The target was the sulfur carrier protein ThiS.

Target sequence: MIAIKVNQEDHHILENITLQEFVENLKIQTNGIAIAINNTVVKKTDWSSRLLQNNDDILIIKSTQGG

Starting antibody Fv, with heavy and light chains each numbered sequentially: VH: QVQLVQSGAELKKPGASVKLSCKASGYTFTDHSISWVKQATGQGLEWIGEIIPFYDKTYYNEKFKGRATLTADKSTSTAYMELRSLRSEDSAVYFCARIDFILGMDIWGTGTTVTVSS VL: DIQMTQSPSSLSASVGDRVTITCKASDHINKDLAWYQQKPGQAPRLLISGASNLATGVPSRFSGSGTGKDYTLTISSLQPEDFATYYCQQSEGSPWTFGGGTKVEIK

In silico complex, binder last:
């Protein structure tokens, strides 16, 4: 298990989970979602290749324009 | 507790400008975008646009583009909407609302009444 | 723009009645739909997000359903405090748009 933050809330997840897999498990509407990890935007095309790491600080913002 | 506190009522003449404020408290300001919504008296709701303080980005409903300007001050956790070249049809209550990535517009400000009269 | 057509525009009902309000979108919105309650002189209150997810603190007599273009808000047993105008809102496409509202009045 690794520890991450998502919008200031602590989460514990399995190792070797990509950002894409994490977002899919949230079961939310992903249209209009933009994501930063450690204050750096992760483009939607990179979600499937970004492995989540211990202490990642994830910010998810919904807007009217897709990411 | 999470709050959006909006500035007080405005009385304006046609052709003037108004700048409304929306002060956030109880959460990290840059963690959310803020939407602005118009409601004319006895009428429905109309989305004006949004500001995303973290990315320094704004998006507008085309109906308001060119007359509305959304800004934010991260140091005071305050969003602003300026509306220029006011007309009588701009008389309305203007709400700000926080956007949550799960819930959408989950926290709304108290609203600011703008009255435009000749 | 995605148009949201809400019906009825108003209704009269008695305490205890089942009330159903519908919203039709002009294009598919993939359950990216919210319902709001608004009482006179107040800001809108979020009731439902994601077509069917009840917001925190909202009584369980409120429920939402729908897919594609067709969405429904149901109040299973109307209470005196449910007098309000109800709005749907899509967040699938820009600009975000609202339905025209449904005013619920007591008989």
């Amino acid at each position: 298990m690794i520890a991450i933050k998502v919008n200031q809330e602590d989460h514990h997840i399995l190792e070797n989970i990509t950002l894409q897999e994490f977002v899919e498990n949230l079961k939310i509407q992903t249209n209009g979602i933009a994501i930063a990890i450690n204050n750096t935007v992760v483009k939607k095309t990179d979600w499937s290749s970004r492995l989540l790491q211990n202490n990642d600080d994830i910010l998810i913002i919904k807007s009217t324009q897709g990411g | 507790q999470v709050q959006l506190v909006q500035s007080g009522a405005e009385l304006k003449k046609p052709g003037a400008s108004v700048k409304l404020s929306c002060k956030a408290s109880g959460y990290t300001f840059t963690d959310h975008s803020i939407s602005w919504v118009k409601q004319a008296t006895g009428q429905g709701l109309e989305w004006i646009g949004e500001i995303i303080p973290f990315y320094d980005k704004t998006y507008y409903n085309e109906k308001f583009k060119g007359r509305a300007t959304l800004t934010a001050d991260k140091s005071t956790s305050t969003a602003y909407m300026e509306l220029r070249s006011l007309r009588s049809e701009d008389s309305a209550v203007y709400f700000c609302a926080r956007i949550d990535f799960i819930l959408g517009m989950d926290i709304w400000g108290t609203g600011t009444t703008v009255t435009v009269s000749s | 723009d995605i148009q949201m057509t809400q019906s009825p525009s108003s209704l009269s009902a008695s305490v205890g009645d089942r009330v159903t309000i519908t919203c039709k979108a002009s294009d598919h919105i993939n359950k990216d739909l919210a319902w709001y309650q608004q009482k006179p002189g107040q800001a809108p209150r979020l009731l439902i997000s994601g077509a069917s997810n009840l917001a925190t603190g909202v009584p369980s007599r409120f429920s939402g359903s729908g897919t594609g273009k067709d969405y429904t808000l149901t109040i299973s047993s109307l209470q005196p405090e449910d007098f309000a105008t109800y709005y749907c809102q899509q967040s699938e496409g820009s600009p975000w748009t609202f339905g025209g509202g449904t005013k619920v009045e007591i008989k």

All structures were computed, and every statement about binding rests on a prediction for the modelled interface, not on a measurement.

The first candidate combined heavy Y59E with heavy F101G, and predicted binding was greatly reduced. In the starting design, heavy Y59 in CDR-H2 lay against target Q65, while heavy F101 in CDR-H3 covered target N7, I28 and I60. The candidate could not be placed reliably on the target, so its contacts were unknown. Stripping a ring from two isoleucines was plausibly costly, but the substitutions could not be judged separately. The starting design remained the parent sequence.

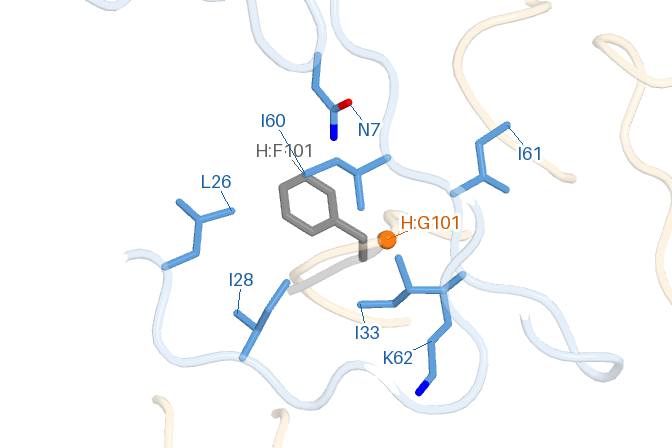
Heavy F101G near target N7, I28 and I60, with the old side chain gray, the new one orange and target residues blue. Throughout, dashed lines are the polar contacts of just the one model drawn; the discussion ignores those that don't recur across predictions.

Light D32P and light E92L together had a negative predicted effect and were dropped. Light D32 in CDR-L1 had touched target Q29, and the backbone of light E92 in CDR-L3 had hydrogen-bonded to target N31. Again the model gave no trustworthy arrangement of the complex. Nonpolar side chains may have suited these amides poorly, and proline may have strained its loop.

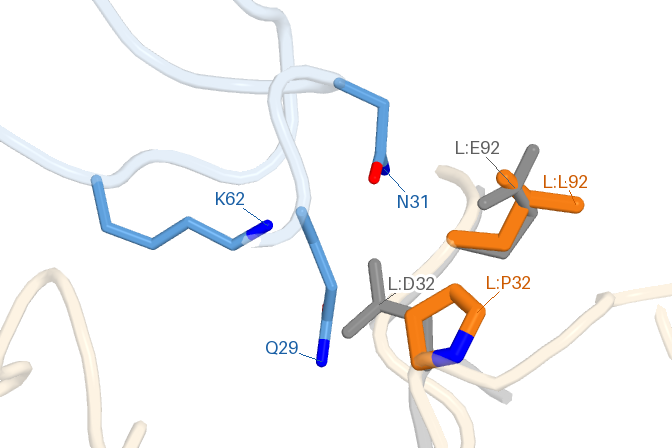
Light D32P and E92L with target Q29, N31 and K62.

With heavy D31H, in CDR-H1, predicted binding was improved. The aspartate had hydrogen-bonded to target Q8 and touched target L59. Histidine rested against both without that bond, while heavy T28 picked up a hydrogen bond to Q8 and light W96 reached target S63. A largely neutral ring was probably a better neighbor for leucine than a carboxylate. This candidate became the parent sequence.

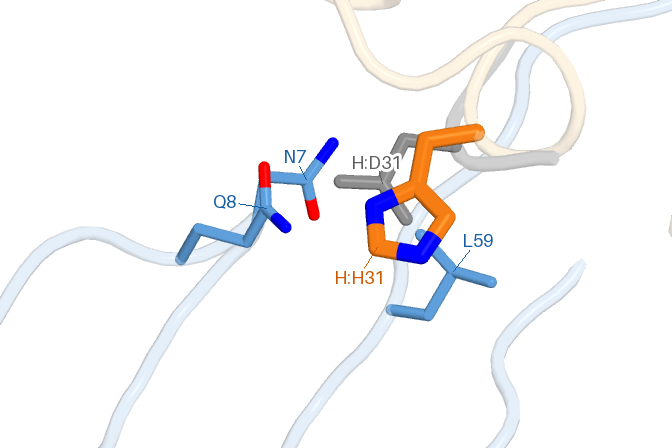
Heavy D31H beside target N7, Q8 and L59.

Heavy Y55S reduced predicted binding and was not kept. The CDR-H2 tyrosine had covered a hydrophobic patch formed by target A34, V41 and I61, whereas serine made no lasting contact. Light D32 also lost the salt bridge to target K62 that it had in the parent sequence. New contacts elsewhere, including a hydrogen bond from heavy Y59 to the backbone of target G66, apparently did not compensate.

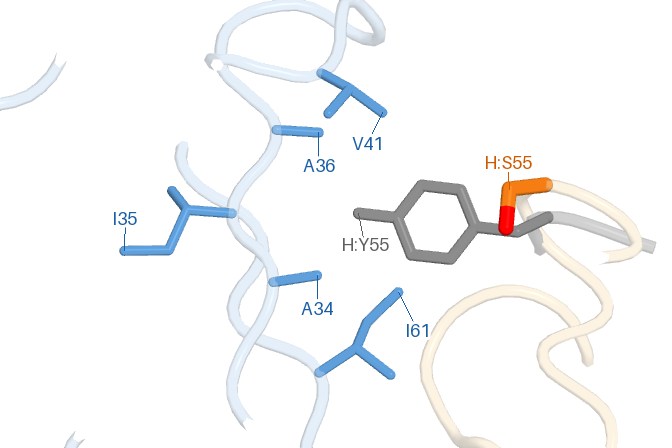
Heavy Y55S at target A34, V41 and I61.

The predicted effect of heavy Y55A was negative as well, leaving the parent sequence in place. Alanine, like serine, failed to engage target A34, V41 and I61, and light W96 slipped away from target S63. Since a small nonpolar residue fared as a small polar one had, the likely problem was the loss of the ring's reach and surface.

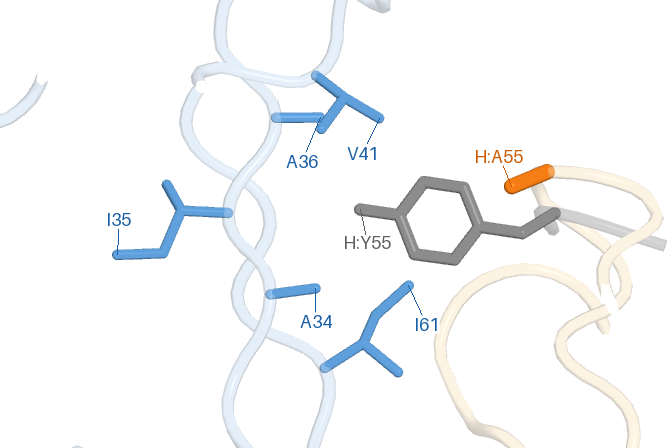
Heavy Y55A with target A34, A36, V41 and I61.

A candidate carrying heavy I99Y and heavy I102T, both in CDR-H3, left predicted binding essentially unchanged. Tyrosine leaned on target K62 as isoleucine had, and heavy position 102 only grazed target I28 with either residue. The backbone of light S91 gained a hydrogen bond to K62, but heavy S33 lost its bond to that lysine's backbone. The exchanges may have balanced out, and neither substitution was adopted.

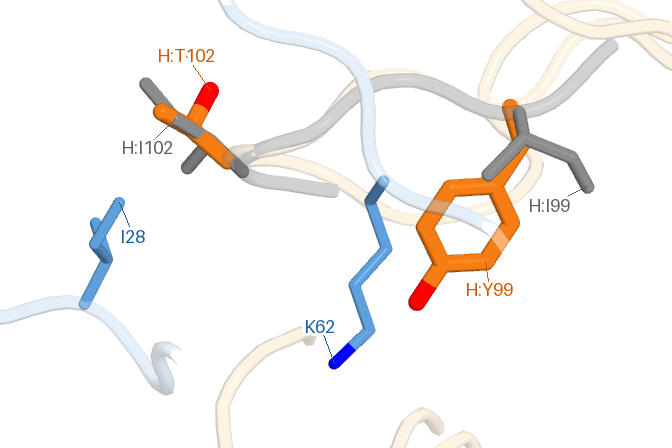
Heavy I99Y and I102T near target I28 and K62.

Predicted binding was reduced when heavy H31K was paired with heavy S33T in CDR-H1. Lysine still touched target Q8 and L59, and threonine kept serine's hydrogen bond to the backbone of target K62, so the local contacts did not explain the result. Farther away, the salt bridge from light D32 to K62 and the contact of light W96 with target S63 disappeared. The pair was discarded.

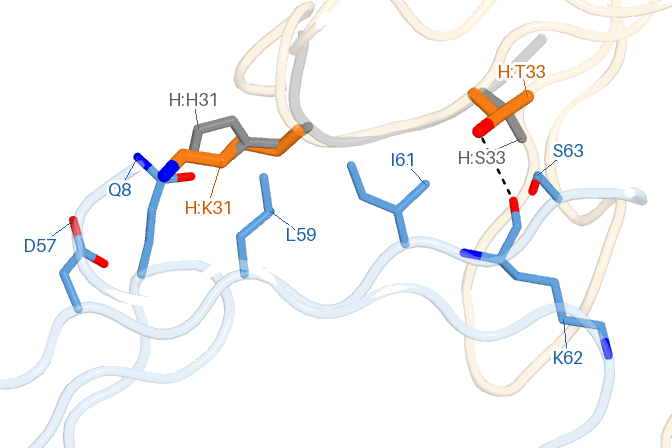
Heavy H31K and S33T with target Q8, L59 and K62.

Light E92N made no appreciable difference to predicted binding and was not carried forward. Glutamate had lain against target N31 and hydrogen-bonded to it through the light-chain backbone. Asparagine preserved that bond and added one from its side chain. An exposed hydrogen bond often gains little because it replaces bonds to water, which may have been the case here.

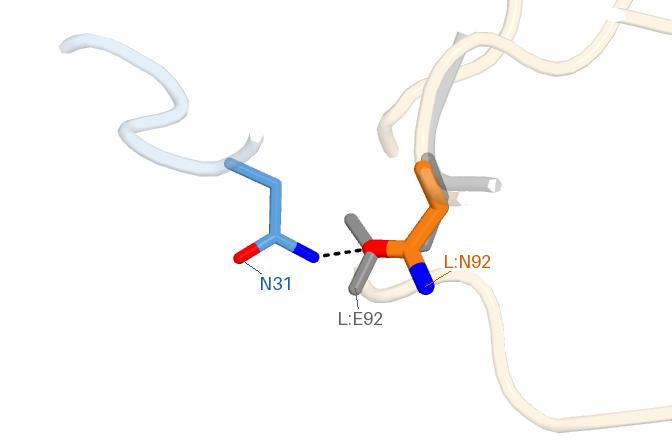
Light E92N beside target N31.

For heavy Y55G with light D32E, the predicted effect was negative, and the parent sequence stood. Glutamate retained aspartate's contact with target Q29 and its salt bridge to target K62. Glycine gave up the tyrosine's hold on target A34, V41 and I61, and heavy F101 lost touch with target N7. The earlier serine and alanine results made the missing ring the likelier cause, although light D32E was not tested alone.

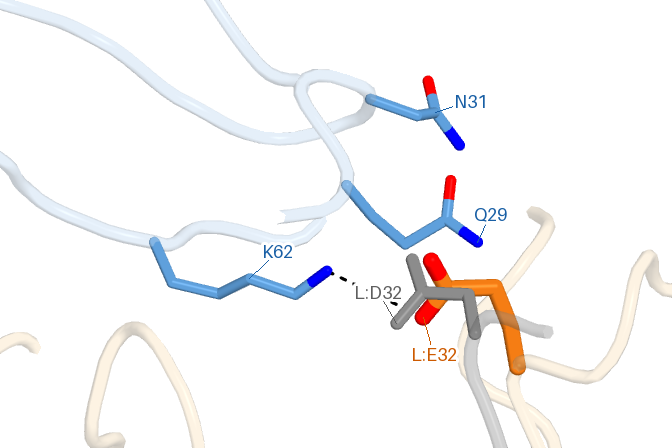
Light D32E with target Q29, N31 and K62.

Heavy T28I together with heavy F101Y improved predicted binding, and both entered the parent sequence. In CDR-H1, isoleucine replaced threonine's hydrogen bond to target Q8 with close packing against the same residue. In CDR-H3, tyrosine covered target N7, I28 and I60 just as phenylalanine had. Extra nonpolar surface at Q8 could have helped, as could a hydroxyl at the edge of a partly polar site, but neither substitution could be credited individually.

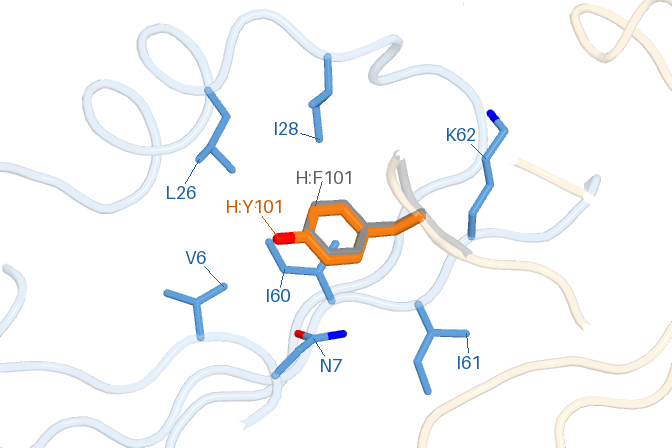
Heavy F101Y among target V6, N7, L26, I28 and I60.

Predicted binding was about the same with light D32N, which was set aside. Where aspartate had simply touched target Q29, asparagine also hydrogen-bonded to Q29 and N31, as an amide that both donates and accepts can do. The backbone of light S91 gained a bond to N31, while light W96 lost target S63. The richer polar network brought no evident advantage.

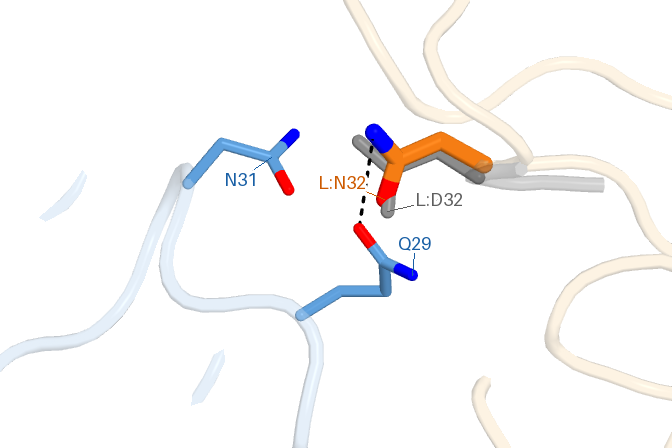
Light D32N next to target Q29 and N31.

Heavy Y59N had a positive predicted effect and was carried forward. Tyrosine had rested on target Q65, whereas asparagine only brushed T64 and Q65. Light S94 traded a hydrogen bond to Q65 for contact with T64. These contacts offered no clear explanation, though a smaller polar residue may have left the target's C-terminal tail more room to settle.

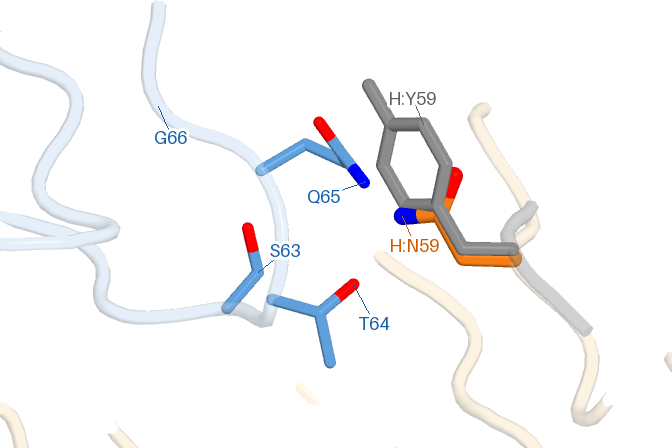
Heavy Y59N alongside target S63, T64, Q65 and G66.

Heavy E50N, in CDR-H2, reduced predicted binding and was rejected. Glutamate had fitted against target S63 and T64, hydrogen-bonding to both the backbone and the side chain of T64. The shorter, neutral asparagine kept only the S63 contact. Light S94 and W96 also lost contacts with this stretch, and heavy Y55 lost target A34. The carboxylate therefore seemed to anchor the tail, making its hydrogen bonds more valuable than those added around target N31.

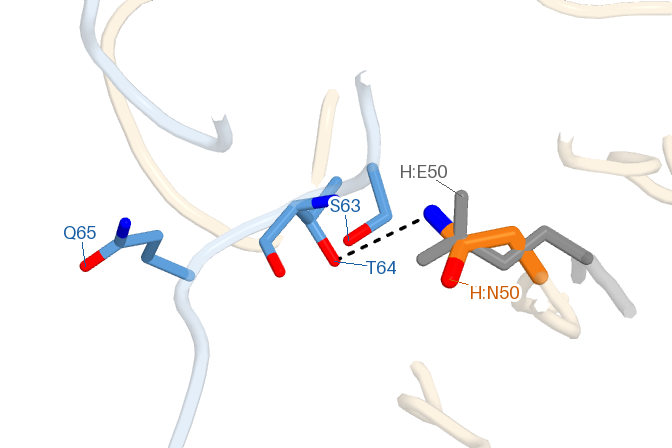
Heavy E50N at target S63, T64 and Q65.

Combining light D32M with light E92S gave a negative predicted effect, so neither was retained. Methionine kept aspartate's contact with target Q29 and extended to N31, and serine preserved the backbone hydrogen bond to N31. Light W96 lost target S63, but that had also happened with light D32N at no cost. The contacts left the decline unexplained, although a hydrophobic side chain among amides may have contributed.

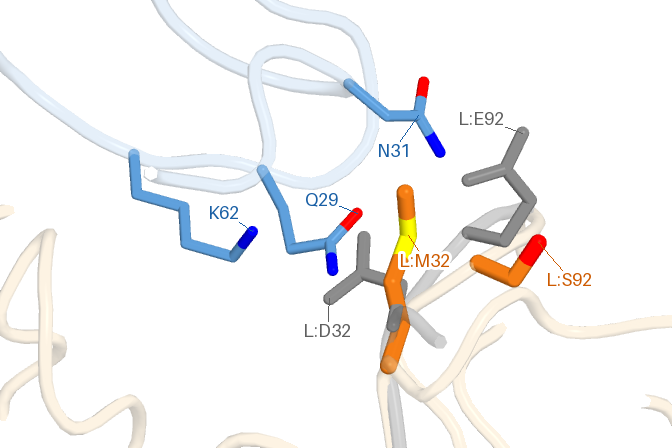
Light D32M and E92S near target Q29, N31 and K62.

With heavy Y101W, predicted binding was reduced. Tryptophan maintained tyrosine's contacts with target N7, I28 and I60 and reached V6 and L26 as well, so wider coverage did not mean a better fit. The bulkier indole may have sat awkwardly in the site, or the tyrosine hydroxyl may have been missed. The parent sequence kept its tyrosine.

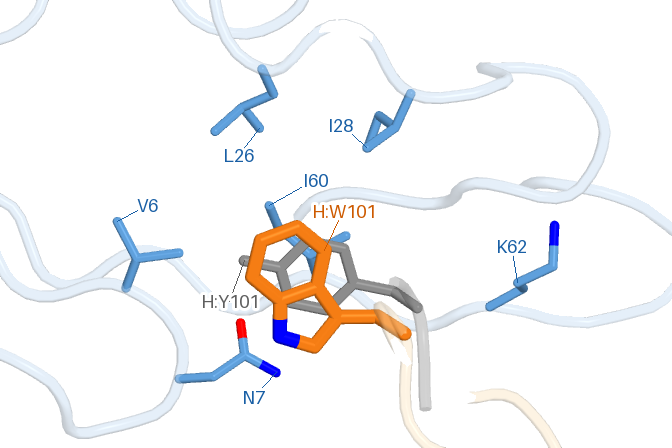
Heavy Y101W with target V6, N7, L26, I28 and I60.

Predicted binding was improved by heavy H32N plus light S94G, and this candidate became the parent sequence. Heavy position 32, in CDR-H1, had no persistent target contact before or after. In CDR-L3, serine had pressed against target T64, which glycine hardly reached. Elsewhere, heavy F54 gained contact with target N39, the light S91 backbone hydrogen-bonded to target K62, and light E92 added a hydrogen bond to target N31. The benefit was probably indirect, perhaps through loop shape, and could not be assigned to either substitution.

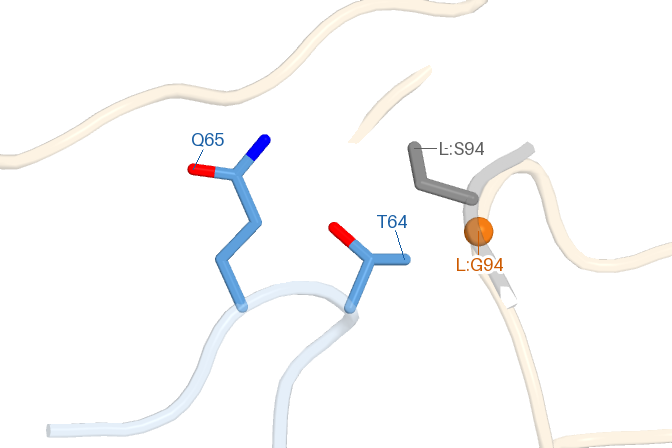
Light S94G beside target T64 and Q65.

Light D32N, tried on this parent sequence, again left predicted binding roughly unchanged and was not adopted. Asparagine gave up aspartate's salt bridge to target K62, stayed against target Q29, and hydrogen-bonded to Q29 and N31. Light S91 lost its bond to K62, and light E92 lost its side-chain interactions with N31. One polar network appeared to stand in for another, suggesting that the salt bridge was replaceable.

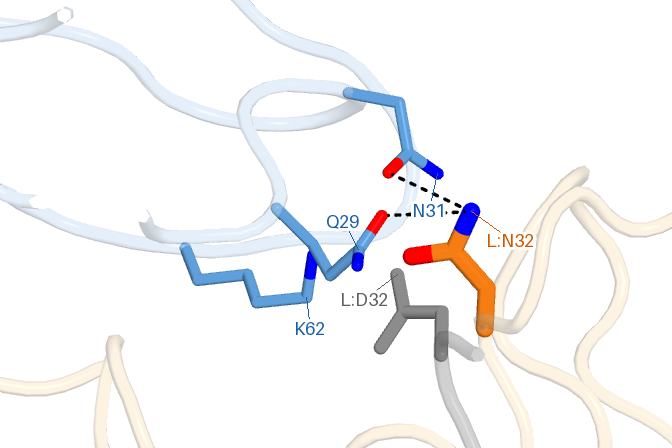
Light D32N with target Q29, N31 and K62.

The predicted effect of heavy Y101V was strongly negative, and it was discarded. Tyrosine had spanned target N7, I28 and I60, but valine touched only I60 and K62. Light E92 also lost a hydrogen bond to target N31, while heavy N59 gained one to target T64. A short branched side chain apparently could not fill the site, consistent with the large decline in the candidate that had glycine here.

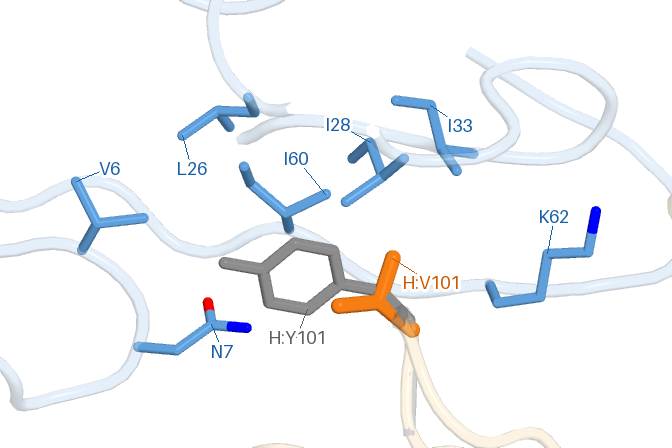
Heavy Y101V among target N7, I28, I60 and K62.

The best design carried heavy T28I, D31H, H32N, Y59N and F101Y, together with light S94G. Its predicted binding was greatly improved over the starting design, and its interface was modelled with confidence.

Final sequence: VH: QVQLVQSGAELKKPGASVKLSCKASGYIFTHNSISWVKQATGQGLEWIGEIIPFYDKTNYNEKFKGRATLTADKSTSTAYMELRSLRSEDSAVYFCARIDYILGMDIWGTGTTVTVSS VL: DIQMTQSPSSLSASVGDRVTITCKASDHINKDLAWYQQKPGQAPRLLISGASNLATGVPSRFSGSGTGKDYTLTISSLQPEDFATYYCQQSEGGPWTFGGGTKVEIK

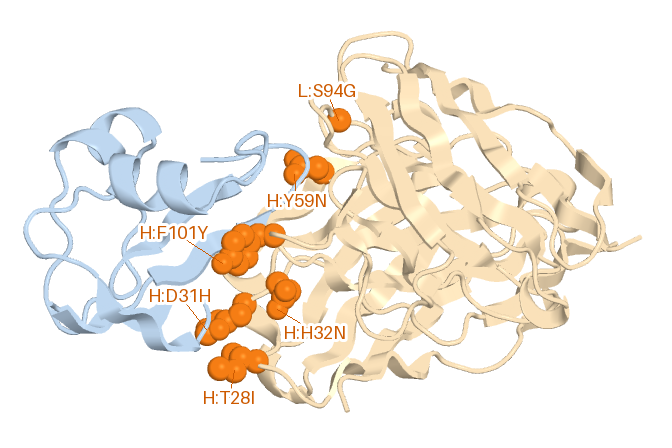
The whole final complex, with the target pale blue, the binder pale orange and side chains that differ from the start as orange spheres.

Overall, the predictions favored aromatic side chains on two largely hydrophobic patches of ThiS. Heavy position 101, over target N7, I28 and I60, was best served by a single ring, with tyrosine preferred to tryptophan and far preferred to valine. Heavy position 55 favored tyrosine over small residues for covering target A34, V41 and I61. Beside it, heavy I52 and F54, never varied, extended the coverage of I61, with F54 also reaching target A36, N39 and L59.

Along target K62 to Q65, the predictions favored the glutamate at heavy position 50 that hydrogen-bonded to T64, supported by heavy S33, W47 and I99 and light W96. Asparagine was preferred to tyrosine at heavy position 59, and histidine to aspartate at heavy position 31, near target Q8 and L59. Heavy I28, heavy N32 and light G94 were supported only as members of pairs. Near target Q29 and N31, light position 32 accepted aspartate or asparagine, and light position 92 glutamate or asparagine, with no predicted reward for extra hydrogen bonds.

The changes to avoid, on these predictions, were shrinking heavy position 55 or 101, enlarging 101 to tryptophan, and exchanging heavy E50 for asparagine. Nonpolar residues at light positions 32 and 92 also looked unfavorable, though that evidence came only from combined substitutions.